Nanobody variants against an M67 family peptidase

The target, an M67 family peptidase from Actinomycetota: MLDEPDRSRTFRDADVVVLPAEAAAAVVQHARFCFPEEACGLLAADPTGRITMVYCLTNLDRSPVRYTLAPAEHYHAWRHAEARGWELVGVFHSHPRAAPVPSARDVAGALEPRWFHLIVGHVDTAPRLAVHRIVDGRVTSLDLRVEG

The starting nanobody, numbered sequentially like the target: EVQLVESGGGLVQPGGSLRLSCAASGRTIDTFAMAWFRQAPGQEREFVAGIGPDDDDTLYADSVRGRFTNSRDNSKNTLYLQMNSLRAEDTAVYYCAAARPHVYRNLRDPDAMDYWGQGTLVTVSS

Predicted complex (target, then binder):
């Protein structure tokens, strides 16, 4: 018995994250503002998968080498997204003086396999963005495309 | 580790009221998002009410809005559900659940909860 017909993949599926230019700018600005501490926050998308919001949040750790999203701010970001029919689809943080590659701590803390992880590296010199998926301790680098 | 114990269930007539309690032990719950779910026989667990960390912001399933009130007393490490104007369709086992502060992406989803109580039965019958 055959399953239903396969849906064709679009260019914006699974292996590519499309980030509006305004969202990318907000992430970098927040990373610079928090320097030398790690910045962090969340991203939301509408039902079509289009990124609609960047939530620039407080890092409770106040640390240059780790982050913890402030619980109340995380909750309010979720409520804000839900009220608009959006879904939280990713988390971002910064590496003030390191490449935008997940650390062992980042991998251990990645408890939602469906989220992408956006990292702003080299904030101290020339910020560079990279995006990853982390599933069961395995890191897959995704293509990042900034549009607009 | 957090342990959650529900109490306050029982038999009540339609239109009556009950107050459920969820006592937490092990850690304080003031930074957790907490929720009530319920499960009727043969059904999936369904979301009833939620409350955010460090906040008295609450959300409700449409079926209970205006009748149920969710609240938290951090000094007693306890979550409450005040249930008024009870109806036969409210009959279920009621569960308390908690989500740790590291992920709040869908508090209405039982799979997003880290800790569960064993449940307390509420029966509404004439």
């Amino acid at each position: 018995m055959l399953d239903e017909p396969d849906r064709s993949r679009t260019f914006r599926d699974a292996d590519v994250v499309v980030l509006p230019a305004e969202a990318a700018a907000a992430v970098v600005q927040h990373a610079r503002f928090c320097f030398p501490e790690e910045a962090c926050g969340l991203l939301a998308a509408d039902p079509t998968g289009r990124i609609t919001m960047v939530y620039c949040l407080t890092n409770l750790d106040r640390s240059p080498v780790r982050y913890t999203l402030a619980p109340a701010e995380h909750y309010h970001a979720w409520r804000h997204a839900e009220a608009r029919g959006w879904e939280l689809v990713g988390v971002f943080h910064s590496h003030p003086r390191a490449a935008p590659v997940p650390s062992a701590r980042d991998v251990a803390g990645a408890l939602e396999p469906r989220w992408f992880h956006l990292i702003v590296g080299h904030v101290d010199t020339a910020p560079r963005l990279a995006v990853h998926r982390i599933v069961d301790g395995r890191v897959t680098s995704l293509d990042l495309r900034v549009e607009g | 580790e957090v342990q959650l114990v529900e109490s306050g269930g029982g038999l009540v007539q339609p239109g009556g009221s009950l107050r459920l309690s969820c006592a937490a032990s092990g850690r304080t719950i003031d930074t957790f998002a907490m929720a009530w779910f319920r499960q009727a026989p043969g059904q999936e667990r369904e979301f009833v009410a939620g409350i955010g960390p460090d906040d008295d912001d609450t959300l409700y399933a449409d079926s209970v809005r205006g009748r149920f009130t969710n609240s938290r007393d951090n000094s007693k490490n306890t979550l409450y559900l005040q249930m008024n104007s009870l109806r036969a369709e409210d009959t279920a086992v009621y569960y308390c659940a908690a989500a740790r502060p590291h992920v709040y992406r869908n508090l209405r989803d039982p799979d997003a909860m880290d800790y569960w109580g064993q449940g307390t039965l509420v029966t509404v019958s004439s």

All structures and effects on binding here are computed, and nothing has been measured.

1. Problem: Is F32→Y + L59→F + V103→Y a predicted gain in affinity? In the binder, F32 (CDR1) has no steady contact, L59 (CDR2) rests on target W78 and R79, and V103 (CDR3) on target L111. Solution: Yes, a large one, and this variant becomes the parent. F59 adds target Y75, plausibly through its broader ring, while Y103 still meets L111 and Y32 makes no lasting contact. The variant cannot apportion credit.

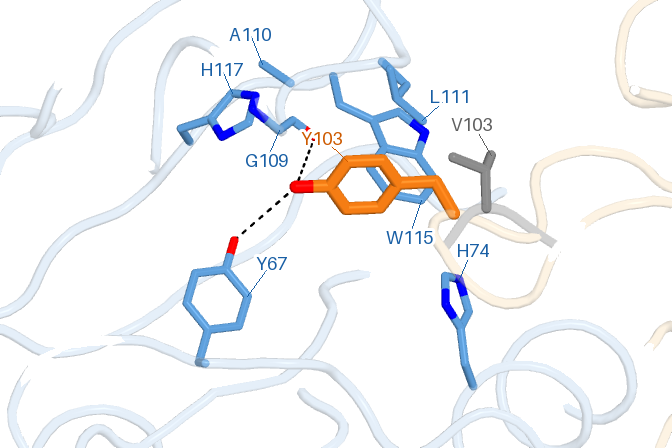
V103→Y near target Y67, L111 and W115, with the old side chain gray, the new one orange and target residues blue. Here and below, any dashes link polar atoms that lie close in one sampled model; some don't hold up in repeat predictions, and the text doesn't count them.

2. Problem: Y104→W: keep or toss? Binder Y104, in CDR3, lies against target P71, H74 and Y75, with a backbone hydrogen bond to H74. Solution: Keep as the new parent; predicted binding improves. W104 retains these contacts, and binder R105 gains target R114 and W115. The larger ring probably covers the target helix better.

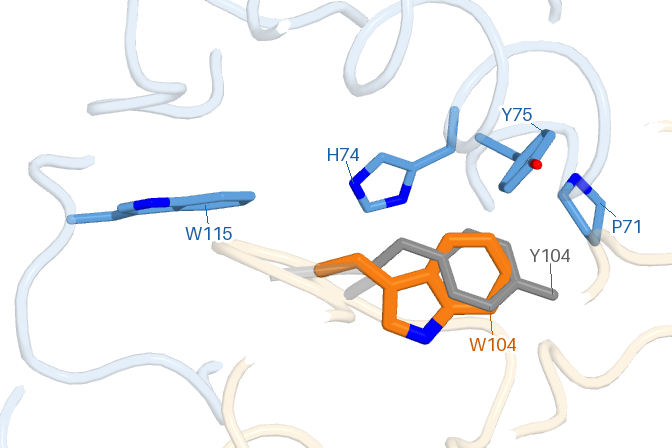
Y104→W with target P71, H74, Y75 and W115.

3. Problem: Should I prioritize P53→G + T58→H + F59→P? In CDR2, P53 touches target P71 and Y75, T58 grazes Y75 and R79, and F59 covers Y75, W78 and R79. Solution: No; predicted binding falls sharply. No reliable complex emerges. Losing two packing rings and changing backbone flexibility may both contribute.

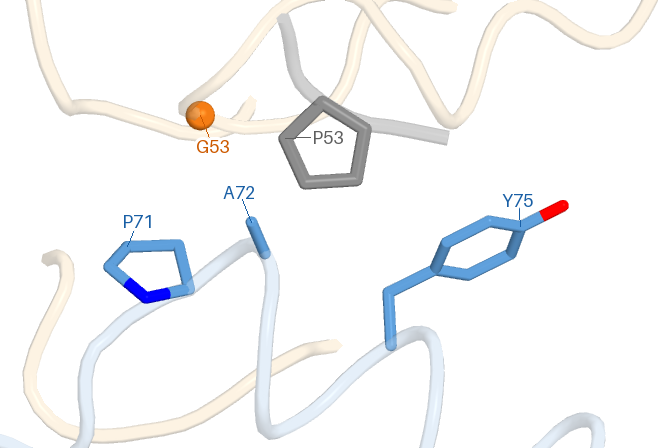
P53→G with target P71, A72 and Y75.

4. Problem: Identify the predicted impact of D55→Q + T58→E + W104→Y. Binder D55 hydrogen-bonds to target H76, T58 brushes Y75 and R79, and W104 sits on P71, H74 and Y75. Solution: Modelled binding strength decreases greatly. Q55 loses the hydrogen bond, E58 only skims R79, and binder P53 leaves target P71. Y104 keeps its partners but undoes variant 2's gain, probably part of the cost.

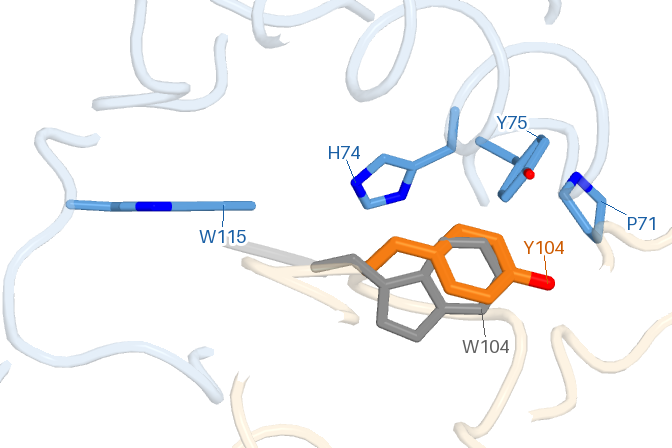
W104→Y with target P71, H74, Y75 and W115.

5. Problem: Which is predicted to bind more tightly, G52→D + F59→W + L107→Q or the parent? Binder G52 grazes target Y75, F59 covers Y75, W78 and R79, and L107 meets Y75 and W78. Solution: The parent, by far. The variant finds no dependable docking position. Crowding at 52 or 59, or a polar glutamine against aromatic rings, could be responsible.

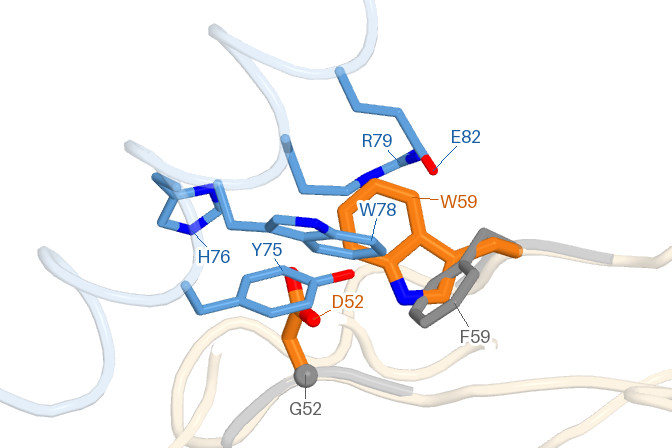
F59→W and G52→D, overlaid on the parent's pose, near target Y75, W78 and R79.

6. Problem: Is F59→W alone a predicted gain in affinity? Binder F59 spans target Y75, W78 and R79. Solution: No, computed affinity drops steeply. W59 keeps Y75 and W78 but loses R79, suggesting that the double ring fits poorly here. This mutation may account for much of variant 5's loss.

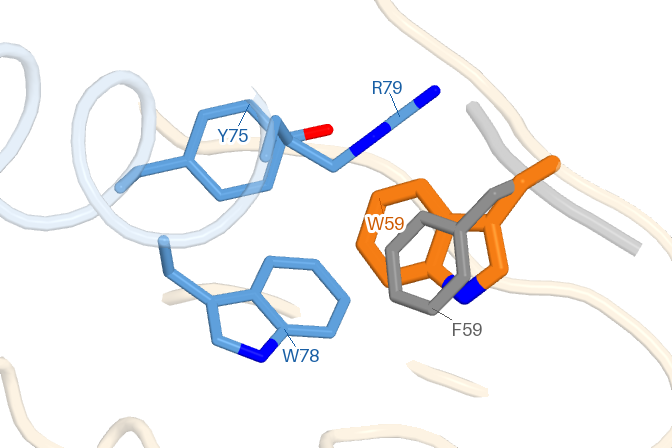
F59→W with target Y75, W78 and R79.

7. Problem: W104→Y + R105→Y + N106→L: keep or toss? Binder W104 lies on target P71, H74 and Y75. R105 salt-bridges E112, touches R114 and W115, and makes a backbone hydrogen bond to W78, which N106 grazes. Solution: Toss; predicted binding is much worse. The complex cannot be placed with confidence. Removing the salt bridge may compound the cost of the smaller ring at 104.

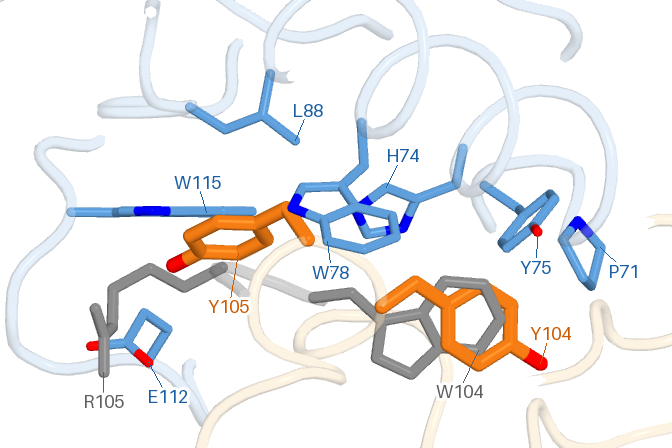
R105→Y and W104→Y, overlaid on the parent's pose, near target H74, Y75, E112 and W115.

8. Problem: Should I prioritize W104→I? The binder's tryptophan contacts target P71, H74 and Y75. Solution: No; predicted binding falls. I104 keeps Y75 and H74, including the backbone hydrogen bond, and trades P71 for W78. Since tyrosine also trails tryptophan, a broad, flat surface seems to matter here.

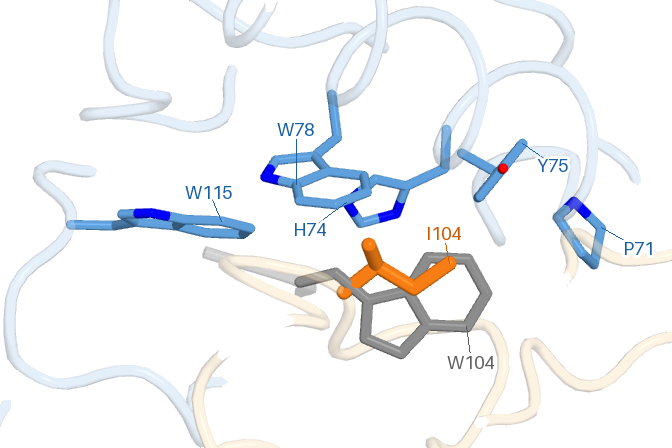
W104→I with target P71, H74, Y75 and W78.

9. Problem: Identify the predicted impact of G52→K + F59→Y + R105→S. Binder G52 skims target Y75, F59 covers Y75, W78 and R79, and R105 pairs with E112 while touching R114 and W115. Solution: Expected binding strength decreases greatly. No trustworthy pose remains. Lysine may lack room, and serine cannot form the salt bridge, but no mutation can be singled out.

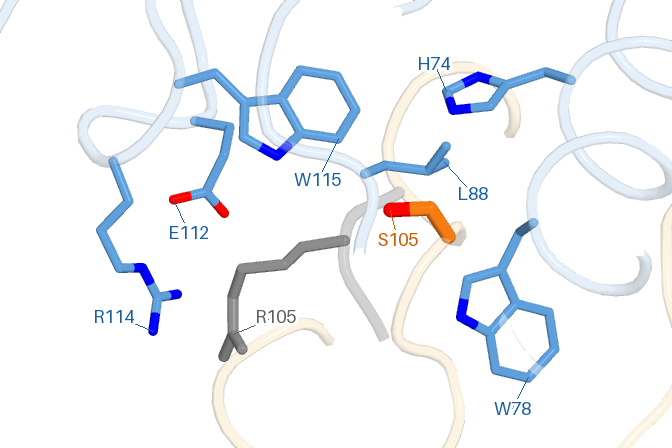
R105→S, overlaid on the parent's pose, near target E112, R114 and W115.

10. Problem: Which is predicted to bind more tightly, D55→L + Y103→T + R105→L or the parent? Binder D55 bonds to target H76, and R105 to E112. In the current parent, Y103 hydrogen-bonds to target Y67 and nestles among L69, V91, A110, E112, W115 and H117. Solution: The parent, by a wide margin. L55 loses contact, T103 reaches only L111, and L105 keeps its packing without the salt bridge. All three losses probably contribute.

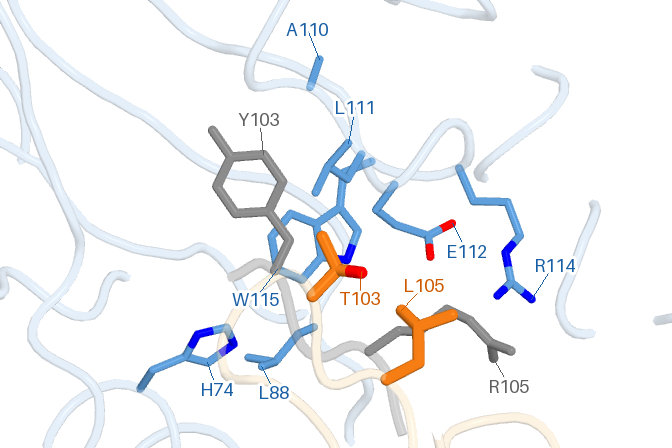
R105→L and Y103→T near target L111, E112, R114 and W115.

11. Problem: Is G52→L + D57→E + F59→L a predicted gain in affinity? Binder G52 grazes target Y75, D57 hydrogen-bonds to Y75 and salt-bridges R79, and F59 covers both plus W78. Solution: No, modelled affinity is far lower. The binding position becomes uncertain. Leucine at 59 docked in the starting design, so added bulk at 52 or the longer acid at 57 is more suspect.

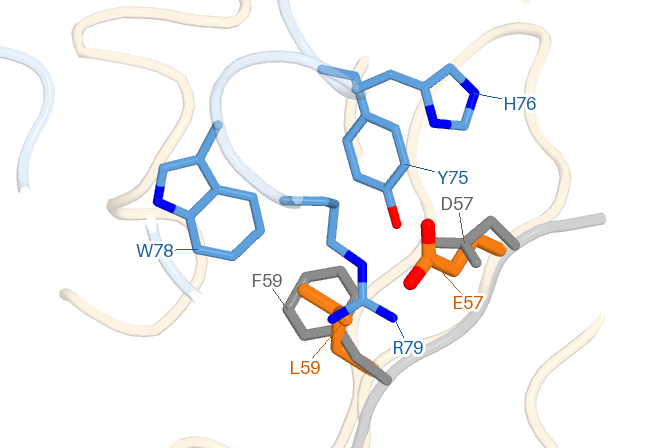
D57→E and F59→L, overlaid on the parent's pose, near target Y75, W78 and R79.

12. Problem: Y103→K: keep or toss? Binder Y103 bonds to target Y67 and occupies the pocket around L69, V91 and W115. Solution: Toss; predicted binding worsens severely. This one mutation leaves no convincing complex, probably because a charged amine is costly to bury among mostly nonpolar residues.

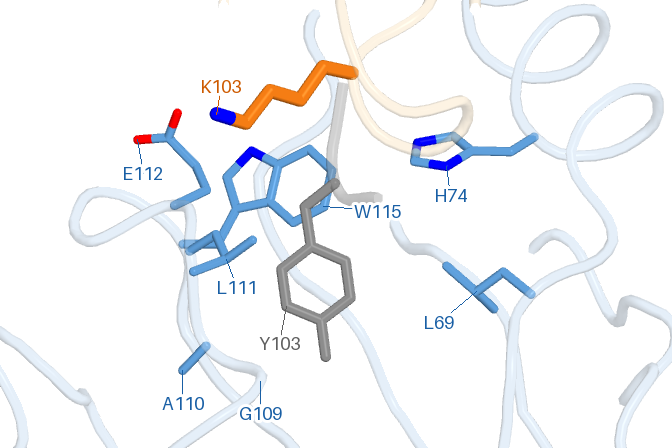
Y103→K, overlaid on the parent's pose, near target L69, L111, E112 and W115.

13. Problem: Should I prioritize Y103→V, restoring the starting residue? The binder's tyrosine reaches target Y67, L69, V91 and W115, among others. Solution: No; predicted binding falls. V103 touches only L111 and appears too short for the pocket. This suggests that tyrosine supplied part of variant 1's gain.

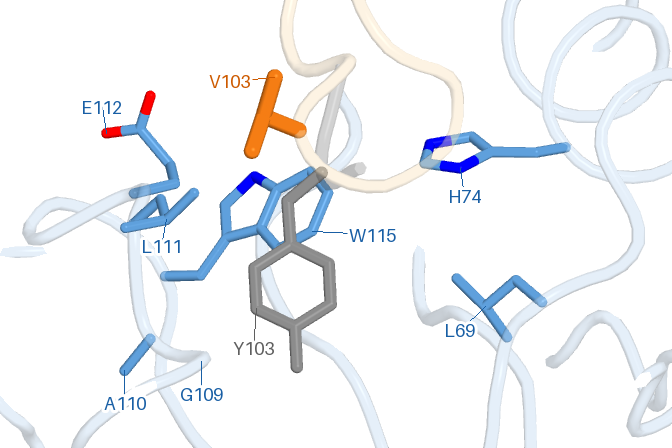
Y103→V near target L69, L111 and W115.

14. Problem: Identify the predicted impact of D57→F + F59→M + L107→M. All three binder residues touch target Y75; D57 also pairs with R79, F59 meets W78 and R79, and L107 meets W78. Solution: Computed binding strength decreases greatly. Docking is unreliable. Phenylalanine cannot supply aspartate's polar bonds, and flexible methionines may fit the aromatic patch less snugly.

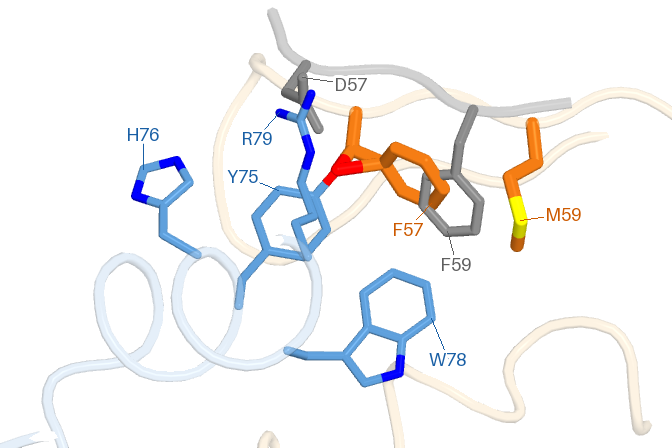
D57→F and F59→M, overlaid on the parent's pose, near target Y75, W78 and R79.

15. Problem: Which is predicted to bind more tightly, R100→I + Y103→L + N106→T or the parent? Binder R100 brushes target L111, Y103 fills the pocket and bonds to Y67, and N106 brushes W78. Solution: The variant, which becomes the parent. L103 gives up the Y67 bond but still reaches L69, V91 and W115, while I100 has no steady partner. T106 hydrogen-bonds to and presses against target W78, and binder W104 shifts from P71 to W78. A closer fit around W78 may explain the gain, though no mutation is isolated.

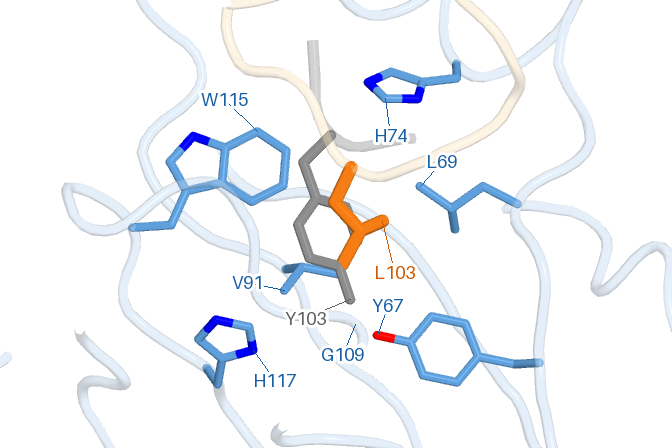
Y103→L near target Y67, L69, V91 and W115.

16. Problem: Is R105→K a predicted gain in affinity? Binder R105 now salt-bridges target E87 and lies against E112, R114 and W115. Solution: No, predicted affinity falls heavily. K105 holds no steady contact, and binder L103 loses target L69, V91 and W115. Charge alone seems insufficient: arginine's longer reach and flat guanidinium group may anchor the loop.

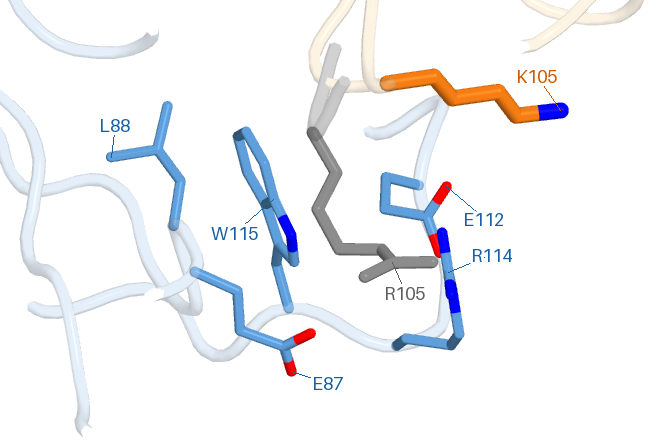
R105→K with target E87, E112, R114 and W115.

The best design is variant 15, which carries F32→Y + L59→F + R100→I + V103→L + Y104→W + N106→T. It has a confidently modelled interface and is predicted to bind far better than the start.

Its sequence: EVQLVESGGGLVQPGGSLRLSCAASGRTIDTYAMAWFRQAPGQEREFVAGIGPDDDDTFYADSVRGRFTNSRDNSKNTLYLQMNSLRAEDTAVYYCAAAIPHLWRTLRDPDAMDYWGQGTLVTVSS

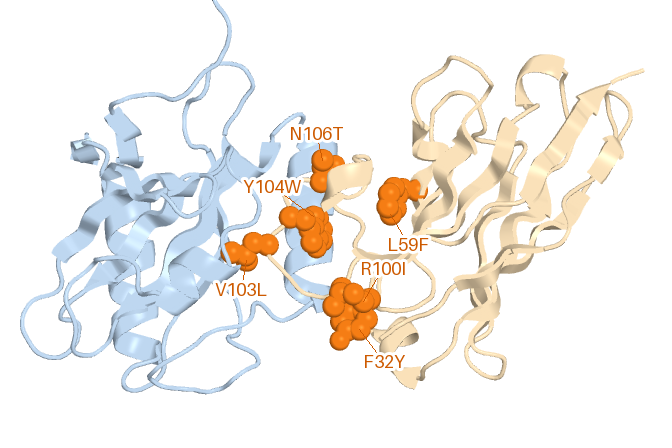
The final complex, with the target pale blue, the binder pale orange and side chains that differ from the start as orange spheres.

Against the target's helical face of H74, Y75, W78 and R79, the predictions favor tryptophan at binder position 104 and phenylalanine at 59. Binder P53, T106 and L107 add packing, while D57 pairs with target R79 and R108 with target E82, although none of these is tested alone. The target's L69, V91 and W115 pocket favors a nonpolar side chain long enough to enter it, leucine or tyrosine at binder 103. Beside target E87, E112 and W115, arginine is preferred at binder 105.

The predictions argue against lysine at binder 103 or 105, short side chains at 103, smaller ones at 104, and tryptophan at 59. Replacing binder G52, D55 or D57 also looks risky, though that evidence comes only from combined mutations.